Researcher: The target is a phage protein from Tatumella, possibly just one domain of it, and the site lies on its helices. The binder is a nanobody, and both chains are numbered sequentially, without an antibody numbering scheme.

Target sequence: MRRNKQEKLTESVLGEAVISLLEVNAPLNGSTLANCIKHMITVEVNPERSHALCCALAEVKASLSSAREADSVKTSAIPAFKDIKKH

Starting nanobody: QVQLVQSGGGLVQAGGSLRLSCAASVRIASIQDIGWYRQAPGKQRELVADIDSDGITDYADSGKGRFTISRDNAKNTVYLQMNRLKPEDTAVYYCHAIVRGGRYSNAWGQGTQVTVSS

In silico complex, binder last:
């Protein structure tokens, strides 16, 4: 039960990052999403939201890493697979 | 709470080099992202370089090819080597870390002035 509240906030701030990219017609991929979340972390003053943003960044980065390692069997793909090789 | 202690800034002539250090109070391996941002007077704070727990680096275009981020896990320290410095690199440089875990976990260093004179 306790972890469900944190998971919901993490999903919410992830959604905020996606919406921010869409609002400015920026590319939506794992790299741009990670960079957007990093920026949001630098300006966030609410500790609970800041923690959720850090968790969201971890999830995005894990998805990028997983796509690099075991691409073809992923059940959910982030449109940023082509950006992984820019590391 | 994570503490970040910076060192290594100062005044240097154009073309010179500086190395910034950022020592963390937690093991570097537990840090999800750590790196530097910089802020010149009247400008927004901008990413310079960061490195993640897998060693993947990201560099802003302004310093690409001149700046190198690295980490020393044994010393819990991250370094920014800045070569061929230009007056445009003059700014306050801030170390920033995102710590992986279940608690609130991002922190800023105290800032260090880098001044590049021509």
């Amino acid at each position: 039960m306790r972890r469900n509240k944190q998971e919901k906030l993490t999903e919410s701030v992830l959604g905020e990052a996606v919406i921010s990219l869409l609002e400015v017609n920026a590319p939506l991929n794992g790299s741009t999403l990670a960079n957007c979340i990093k920026h949001m972390i630098t300006v966030e003053v609410n500790p609970e939201r800041s923690h959720a943003l850090c968790c969201a960044l971890a999830e995005v980065k894990a998805s990028l890493s997983s796509a690099r390692e075991a691409d073809s069997v992923k059940t959910s793909a982030i449109p940023a697979f082509k950006d992984i090789k820019k590391h | 709470q994570v503490q970040l202690v910076q060192s290594g800034g100062g005044l240097v002539q154009a073309g010179g080099s500086l190395r910034l250090s950022c020592a963390a109070s937690v093991r570097i391996a537990s840090i999800q992202d750590i790196g530097w941002y910089r802020q010149a007077p009247g400008k927004q704070r901008e990413l310079v370089a960061d490195i993640d727990s897998d060693g993947i680096t990201d560099y802003a275009d302004s310093g690409k090819g001149r700046f190198t981020i690295s980490r020393d896990n044994a010393k819990n320290t991250v370094y920014l080597q800045m070569n061929r410095l230009k007056p445009e690199d003059t700014a306050v440089y801030y170390c920033h870390a995102i710590v992986r875990g279940g608690r609130y976990s991002n922190a800023w260093g105290q800032g260090t002035q880098v001044t590049v004179s021509s």

Modeller: Every structure and outcome here is a computer prediction, not a measurement. The starting nanobody has no dependable modelled placement on the target.

Researcher: Round one swaps the binder's Ala29 to Ser and Gln32 to Met in CDR1, and Asp52 to Tyr in CDR2. What happens?

Modeller: Predicted affinity is higher, and this becomes the running best. A definite pose appears, with Met32 against the target's Leu57 and Ala58, and Tyr52 against its Lys61. Ser29 makes no consistent contact. Methionine plausibly suits that nonpolar patch better than glutamine, but no single swap can take the credit.

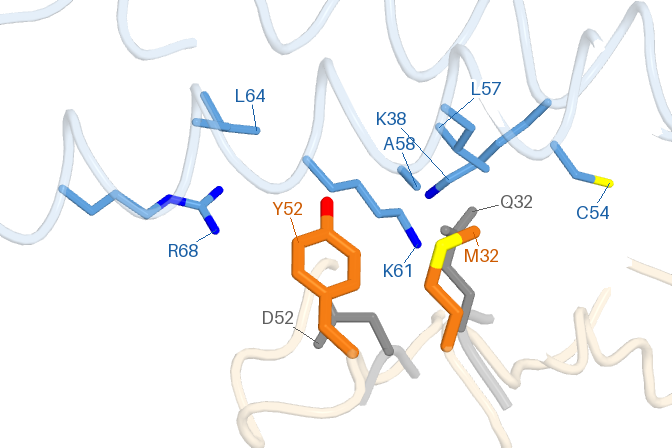
Gln32 to Met and Asp52 to Tyr near the target's Leu57, Ala58 and Lys61, with old side chains gray, new ones orange and target residues blue. Dashes in these pictures mark polar contacts in a single prediction; the text goes by what most predictions agree on, which may be fewer bonds.

Researcher: What about Asp33 to Leu in CDR1, with Asp50 to Arg in CDR2?

Modeller: Predicted affinity is much lower. In the running best, Asp33 forms a salt bridge with the target's Lys61, and Asp50 with its Lys38. The variant has no reliable pose, probably because it removes both negative charges and brings a positive one toward the lysines.

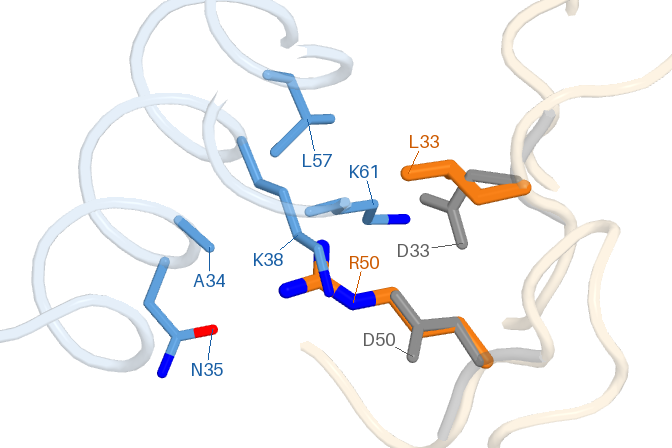
Asp50 to Arg and Asp33 to Leu, overlaid on the earlier pose near the target's Lys38 and Lys61.

Researcher: Round three combines Asp58 to Glu in CDR2 with Ile98 to Leu and Tyr104 to Leu in CDR3.

Modeller: That gives far lower predicted affinity, and the placement becomes uncertain. Asp58 has no regular partner, but Ile98 rests on the target's Cys54. Tyr104 covers the target's His51, Cys54 and Cys55, and also makes a backbone hydrogen bond to His51. Leucines keep the hydrophobic character, so shape may matter here.

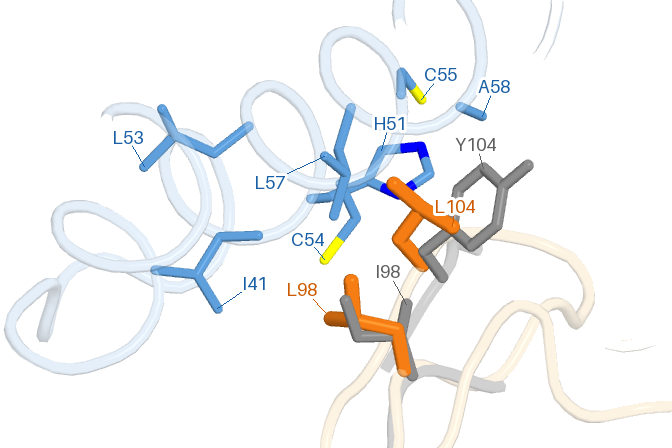
Tyr104 to Leu and Ile98 to Leu, overlaid on the earlier pose by the target's His51, Cys54 and Cys55.

Researcher: And Asp54 to Ser in CDR2, with Tyr104 to Thr?

Modeller: Predicted affinity is lower by a wide margin, with no settled pose. The binder's Asp54 only grazes the target's Ser65, so I suspect the lost ring more. A small threonine could hardly cover the same surface.

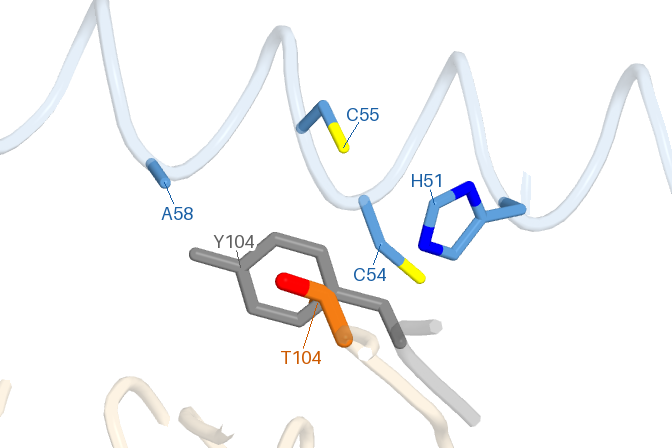
Tyr104 to Thr beside the target's His51, Cys54 and Cys55.

Researcher: Round five has Tyr52 to Thr, Arg103 to Lys in CDR3, and Tyr104 to Arg.

Modeller: Predicted affinity is lower, and the model cannot place the variant with confidence. In the running best, Arg103 bridges to the target's Glu48 and lies against its His51. Lysine keeps the charge without arginine's flat end. The rings facing the target's Lys61 and cysteines also go, so the cause is unresolved.

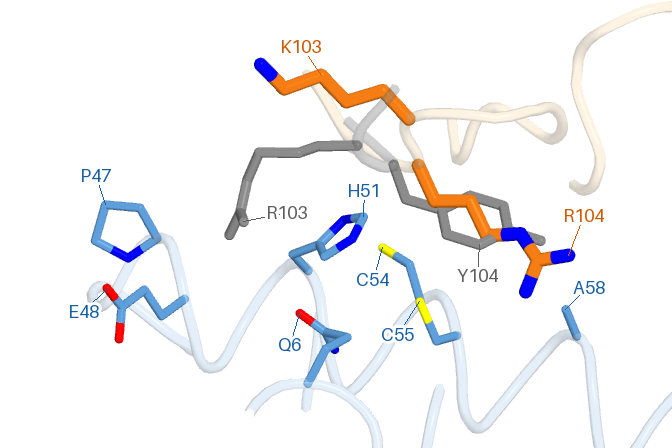
Tyr104 to Arg and Arg103 to Lys near the target's Glu48, His51 and Cys54.

Researcher: How do Asp54 to Asn and Asp58 to Leu fare?

Modeller: They give lower predicted affinity and an unreliable pose. Asp54 merely brushes the target's Ser65 and Asp58 has no lasting contact, so the contacts don't explain this.

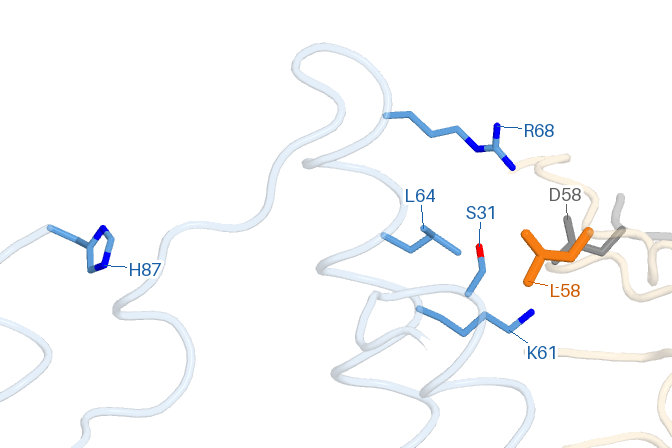
Asp58 to Leu, with the target's Ser31, Lys61 and Arg68.

Researcher: Round seven is Met32 to Val alone.

Modeller: Predicted affinity is lower, and the pose is no longer dependable. Valine is also nonpolar, but short and branched. Methionine's length and flexibility probably help it reach the target's Leu57 and Ala58.

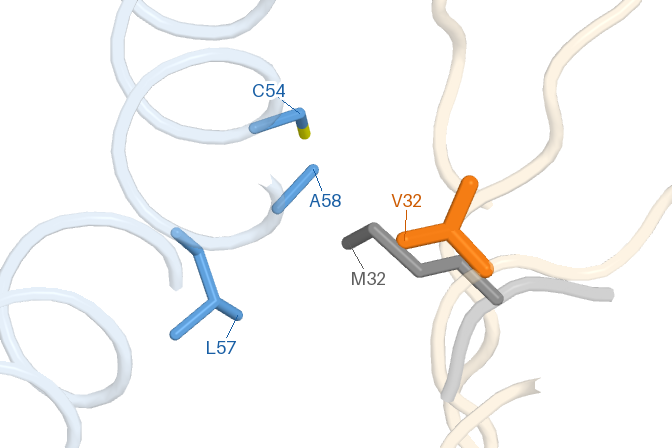
Met32 to Val beside the target's Cys54, Leu57 and Ala58.

Researcher: What comes of Asp58 to Asn with Tyr104 to Phe?

Modeller: Predicted affinity is much higher, and both swaps enter the running best. Asn58 hydrogen bonds to the target's Asn35, where aspartate had no stable partner. An amide can donate as well as accept, which may help. Phe104 keeps tyrosine's contacts with the target's His51, Cys54 and Cys55, including the backbone bond, so the hydroxyl looks dispensable. Either swap, or both, could supply the gain.

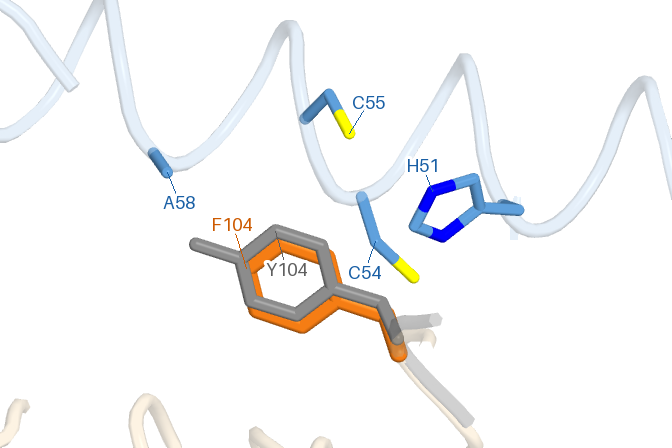
Tyr104 to Phe beside the target's His51, Cys54 and Cys55.

Researcher: Round nine changes Asp50 to Glu.

Modeller: The result is lower predicted affinity. Glu50 keeps the salt bridge to the target's Lys38 and presses against that side chain, and Asp33 recovers a bridge to its Lys61 that the running best now lacks. However, Asn58 loses its bond to the target's Asn35. The longer acid may shift the binder enough to break it.

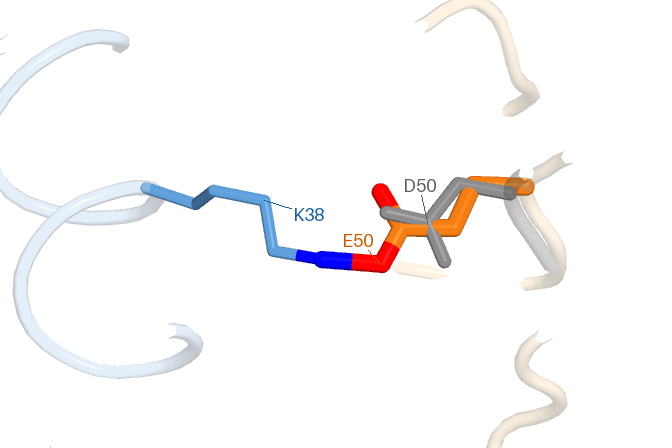
Asp50 to Glu beside the target's Lys38.

Researcher: Then Arg103 to Tyr, together with Phe104 to Val?

Modeller: Predicted affinity is far lower, and no clear pose remains. Tyrosine cannot replace the salt bridge to the target's Glu48, and valine offers much less surface to its His51 and cysteines. Both losses could contribute.

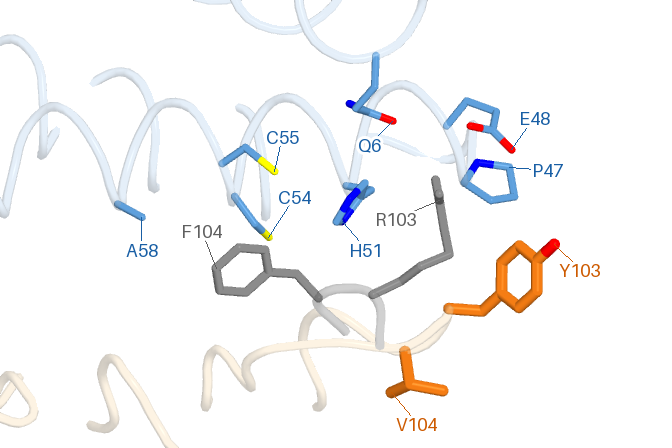
Phe104 to Val and Arg103 to Tyr, overlaid on the earlier pose near the target's Glu48, His51 and Cys54.

Researcher: Round eleven brings Asp33 to Thr, Tyr52 to Lys, and Ile56 to Thr in CDR2.

Modeller: Much lower predicted affinity follows, with the placement in doubt. In the running best, Asp33 and Ile56 only skim the target's Lys38 and Arg68 respectively, while Tyr52 leans on its Lys61. Removing an acid and adding a lysine near these positive residues probably causes repulsion.

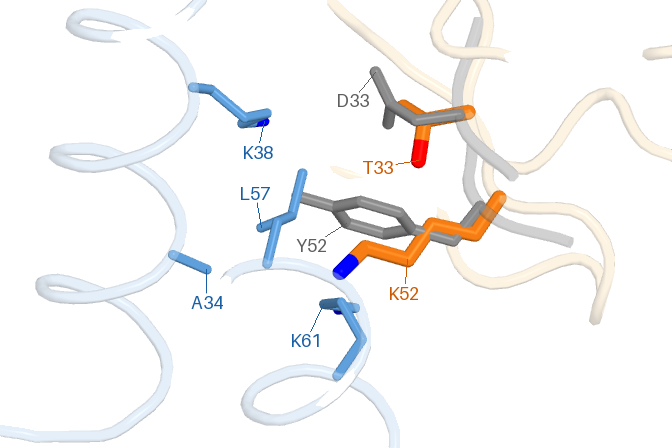
Tyr52 to Lys and Asp33 to Thr, overlaid on the earlier pose near the target's Lys38 and Lys61.

Researcher: What does Arg103 to Gly do by itself?

Modeller: It leaves predicted affinity far lower. The bridge to the target's Glu48 disappears, and glycine scarcely reaches its His51. Phe104 also loses its backbone bond to His51, and a new contact between Ile98 and the target's Ile41 doesn't compensate. Arginine seems to supply a charge pair and steady the neighbouring backbone too.

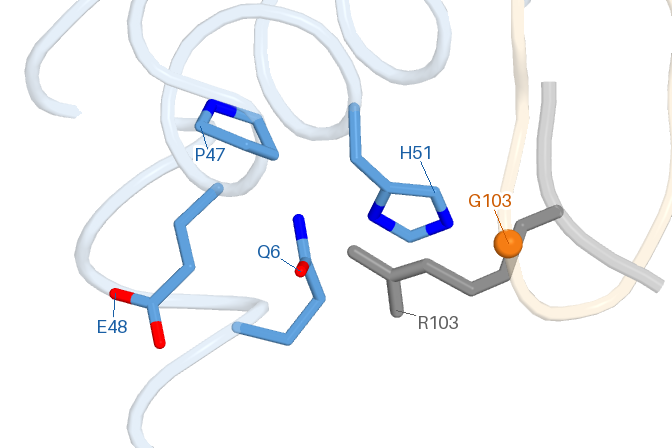
Arg103 to Gly near the target's Glu48 and His51.

Researcher: Round thirteen pairs Asn58 to Glu with Arg103 to Ile.

Modeller: Predicted affinity is sharply lower, and the model finds no trustworthy pose. The swaps remove the amide that bonds to the target's Asn35 and the charge that pairs with its Glu48. Given the glycine result, losing arginine might be enough.

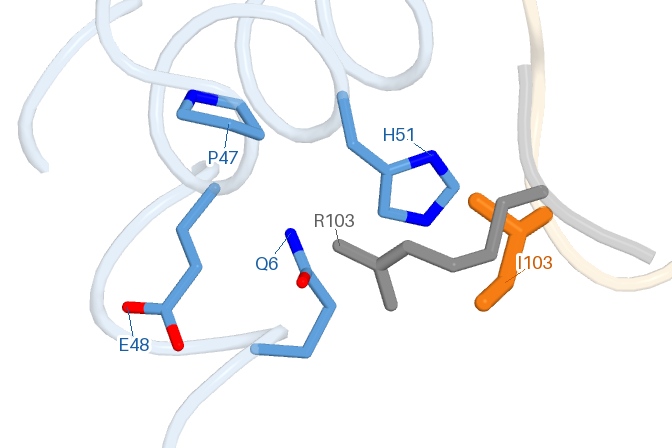
Arg103 to Ile near the target's Glu48 and His51.

Researcher: And Met32 to Ser, with Arg100 to Tyr in CDR3?

Modeller: Predicted affinity comes out much lower, without a secure placement. Arg100 has no persistent contact, whereas Met32 sits on the target's Leu57 and Ala58. A short polar serine would probably leave that patch uncovered, in keeping with the valine result.

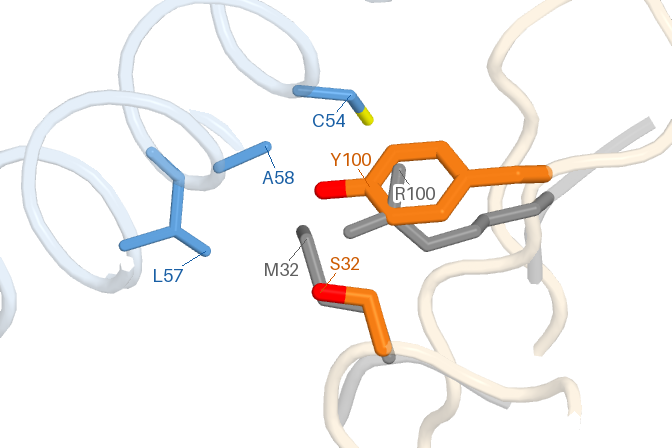
Met32 to Ser and Arg100 to Tyr, with the target's Cys54, Leu57 and Ala58.

Researcher: Round fifteen makes Tyr52 to Pro and Asp54 to Phe.

Modeller: Here predicted affinity is far lower, although a pose survives. Proline hardly meets the target's Lys61, on which tyrosine rests. Asp54 hydrogen bonds to the target's Ser65 in the running best, while phenylalanine only brushes Lys61, Ser65 and Arg68. Met32 and Asp33 pick up the target's Lys61, and Ile98 its Ile41, but these apparently cannot offset the weakened CDR2 contacts.

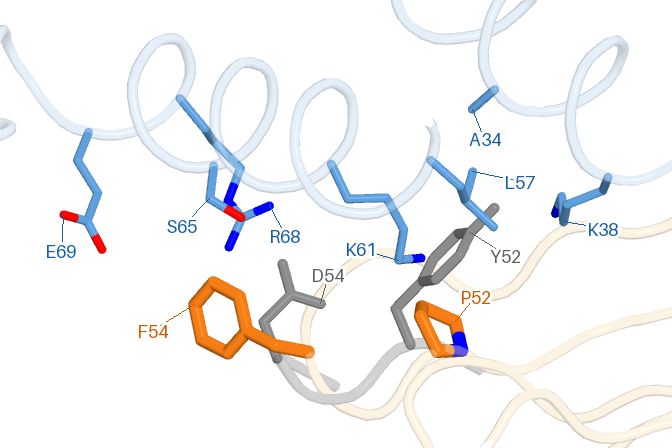
Asp54 to Phe and Tyr52 to Pro near the target's Lys61, Ser65 and Arg68.

Researcher: How about Asn58 to Phe alone?

Modeller: Predicted affinity is substantially lower. The ring lies against the target's Asn35 but cannot keep the hydrogen bond. The binder's Ser53 and the backbone of Met32 gain bonds to the target's Lys61, while Arg100 comes close to that like charge. The lost bond and the repulsion may both count.

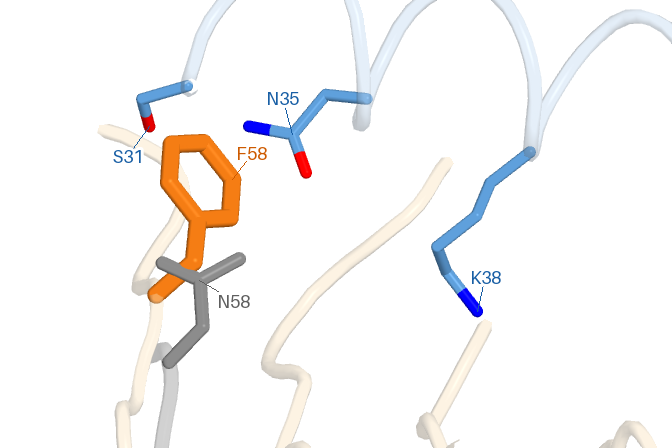
Asn58 to Phe near the target's Ser31, Asn35 and Lys38.

Researcher: Round seventeen is Asp50 to Lys with Arg103 to Leu.

Modeller: This gives far lower predicted affinity and no convincing pose. Lysine would repel the target's Lys38, which aspartate pairs with, and leucine has no charge to offer its Glu48.

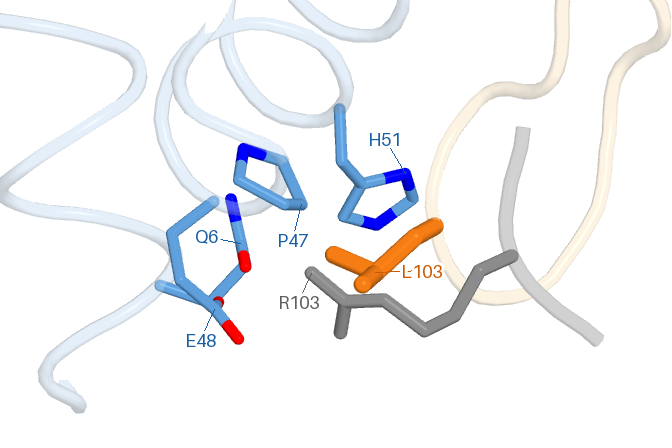
Arg103 to Leu, overlaid on the earlier pose near the target's Glu48 and His51.

Researcher: What happens with Tyr52 to Asp?

Modeller: Predicted affinity is higher, making this the running best. Where tyrosine simply rests on the target's Lys61, aspartate forms a salt bridge. Asp33 bridges to that lysine too, and Met32 settles against it. Charge pairing appears to suit it better than a ring. This restores the starting residue, so round one's gain may have come from the CDR1 swaps.

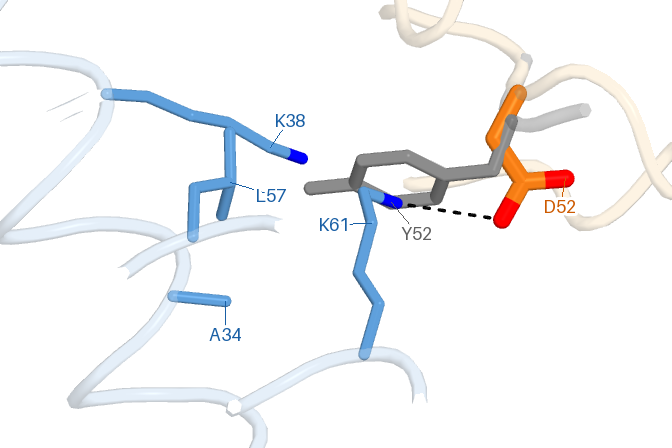
Tyr52 to Asp near the target's Lys38 and Lys61.

Researcher: Which design is best overall?

Modeller: That one, with a confidently modelled interface and far higher predicted affinity than the start. It carries Ala29 to Ser, Gln32 to Met, Asp58 to Asn and Tyr104 to Phe.

Final nanobody: QVQLVQSGGGLVQAGGSLRLSCAASVRISSIMDIGWYRQAPGKQRELVADIDSDGITNYADSGKGRFTISRDNAKNTVYLQMNRLKPEDTAVYYCHAIVRGGRFSNAWGQGTQVTVSS

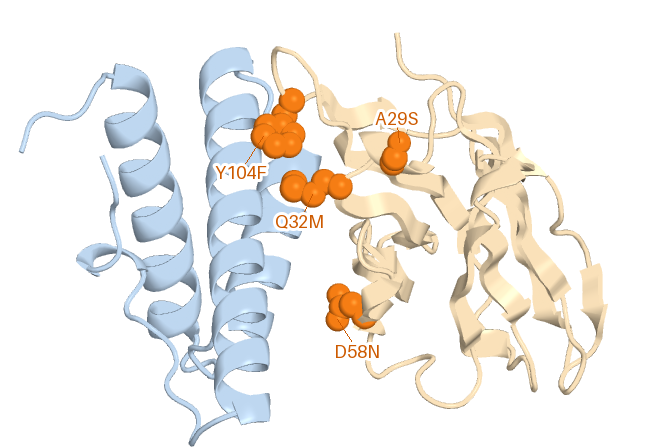
The final complex, with the target pale blue, the binder pale orange and side chains that differ from the start as orange spheres.

Researcher: So what does this target want from a binder?

Modeller: The predictions favor matching its charges. Aspartates at binder positions 33, 50 and 52 meet the target's Lys38 and Lys61, and Arg103 meets its Glu48. They also favor an amide at binder position 58 for the target's Asn35, a long nonpolar methionine at 32 for its Leu57 and Ala58, and an aromatic ring at 104 over its His51, Cys54 and Cys55.

Further contacts complete the modelled interface, though none is tested alone. Ile98 lies on the target's Ile41 and Cys54. Asn106 touches the same Ile41 and hydrogen bonds to the target's Ser50, and the framework's Tyr37 and Trp108 rest on its Thr42.

The predictions argue against positive charges facing the target's lysines, a longer acid at binder position 50, a shorter side chain at 32, a bulky ring at 58, and giving up either the arginine at 103 or the ring at 104. The case for that ring and against the positive charges rests on combined swaps, so it is less certain.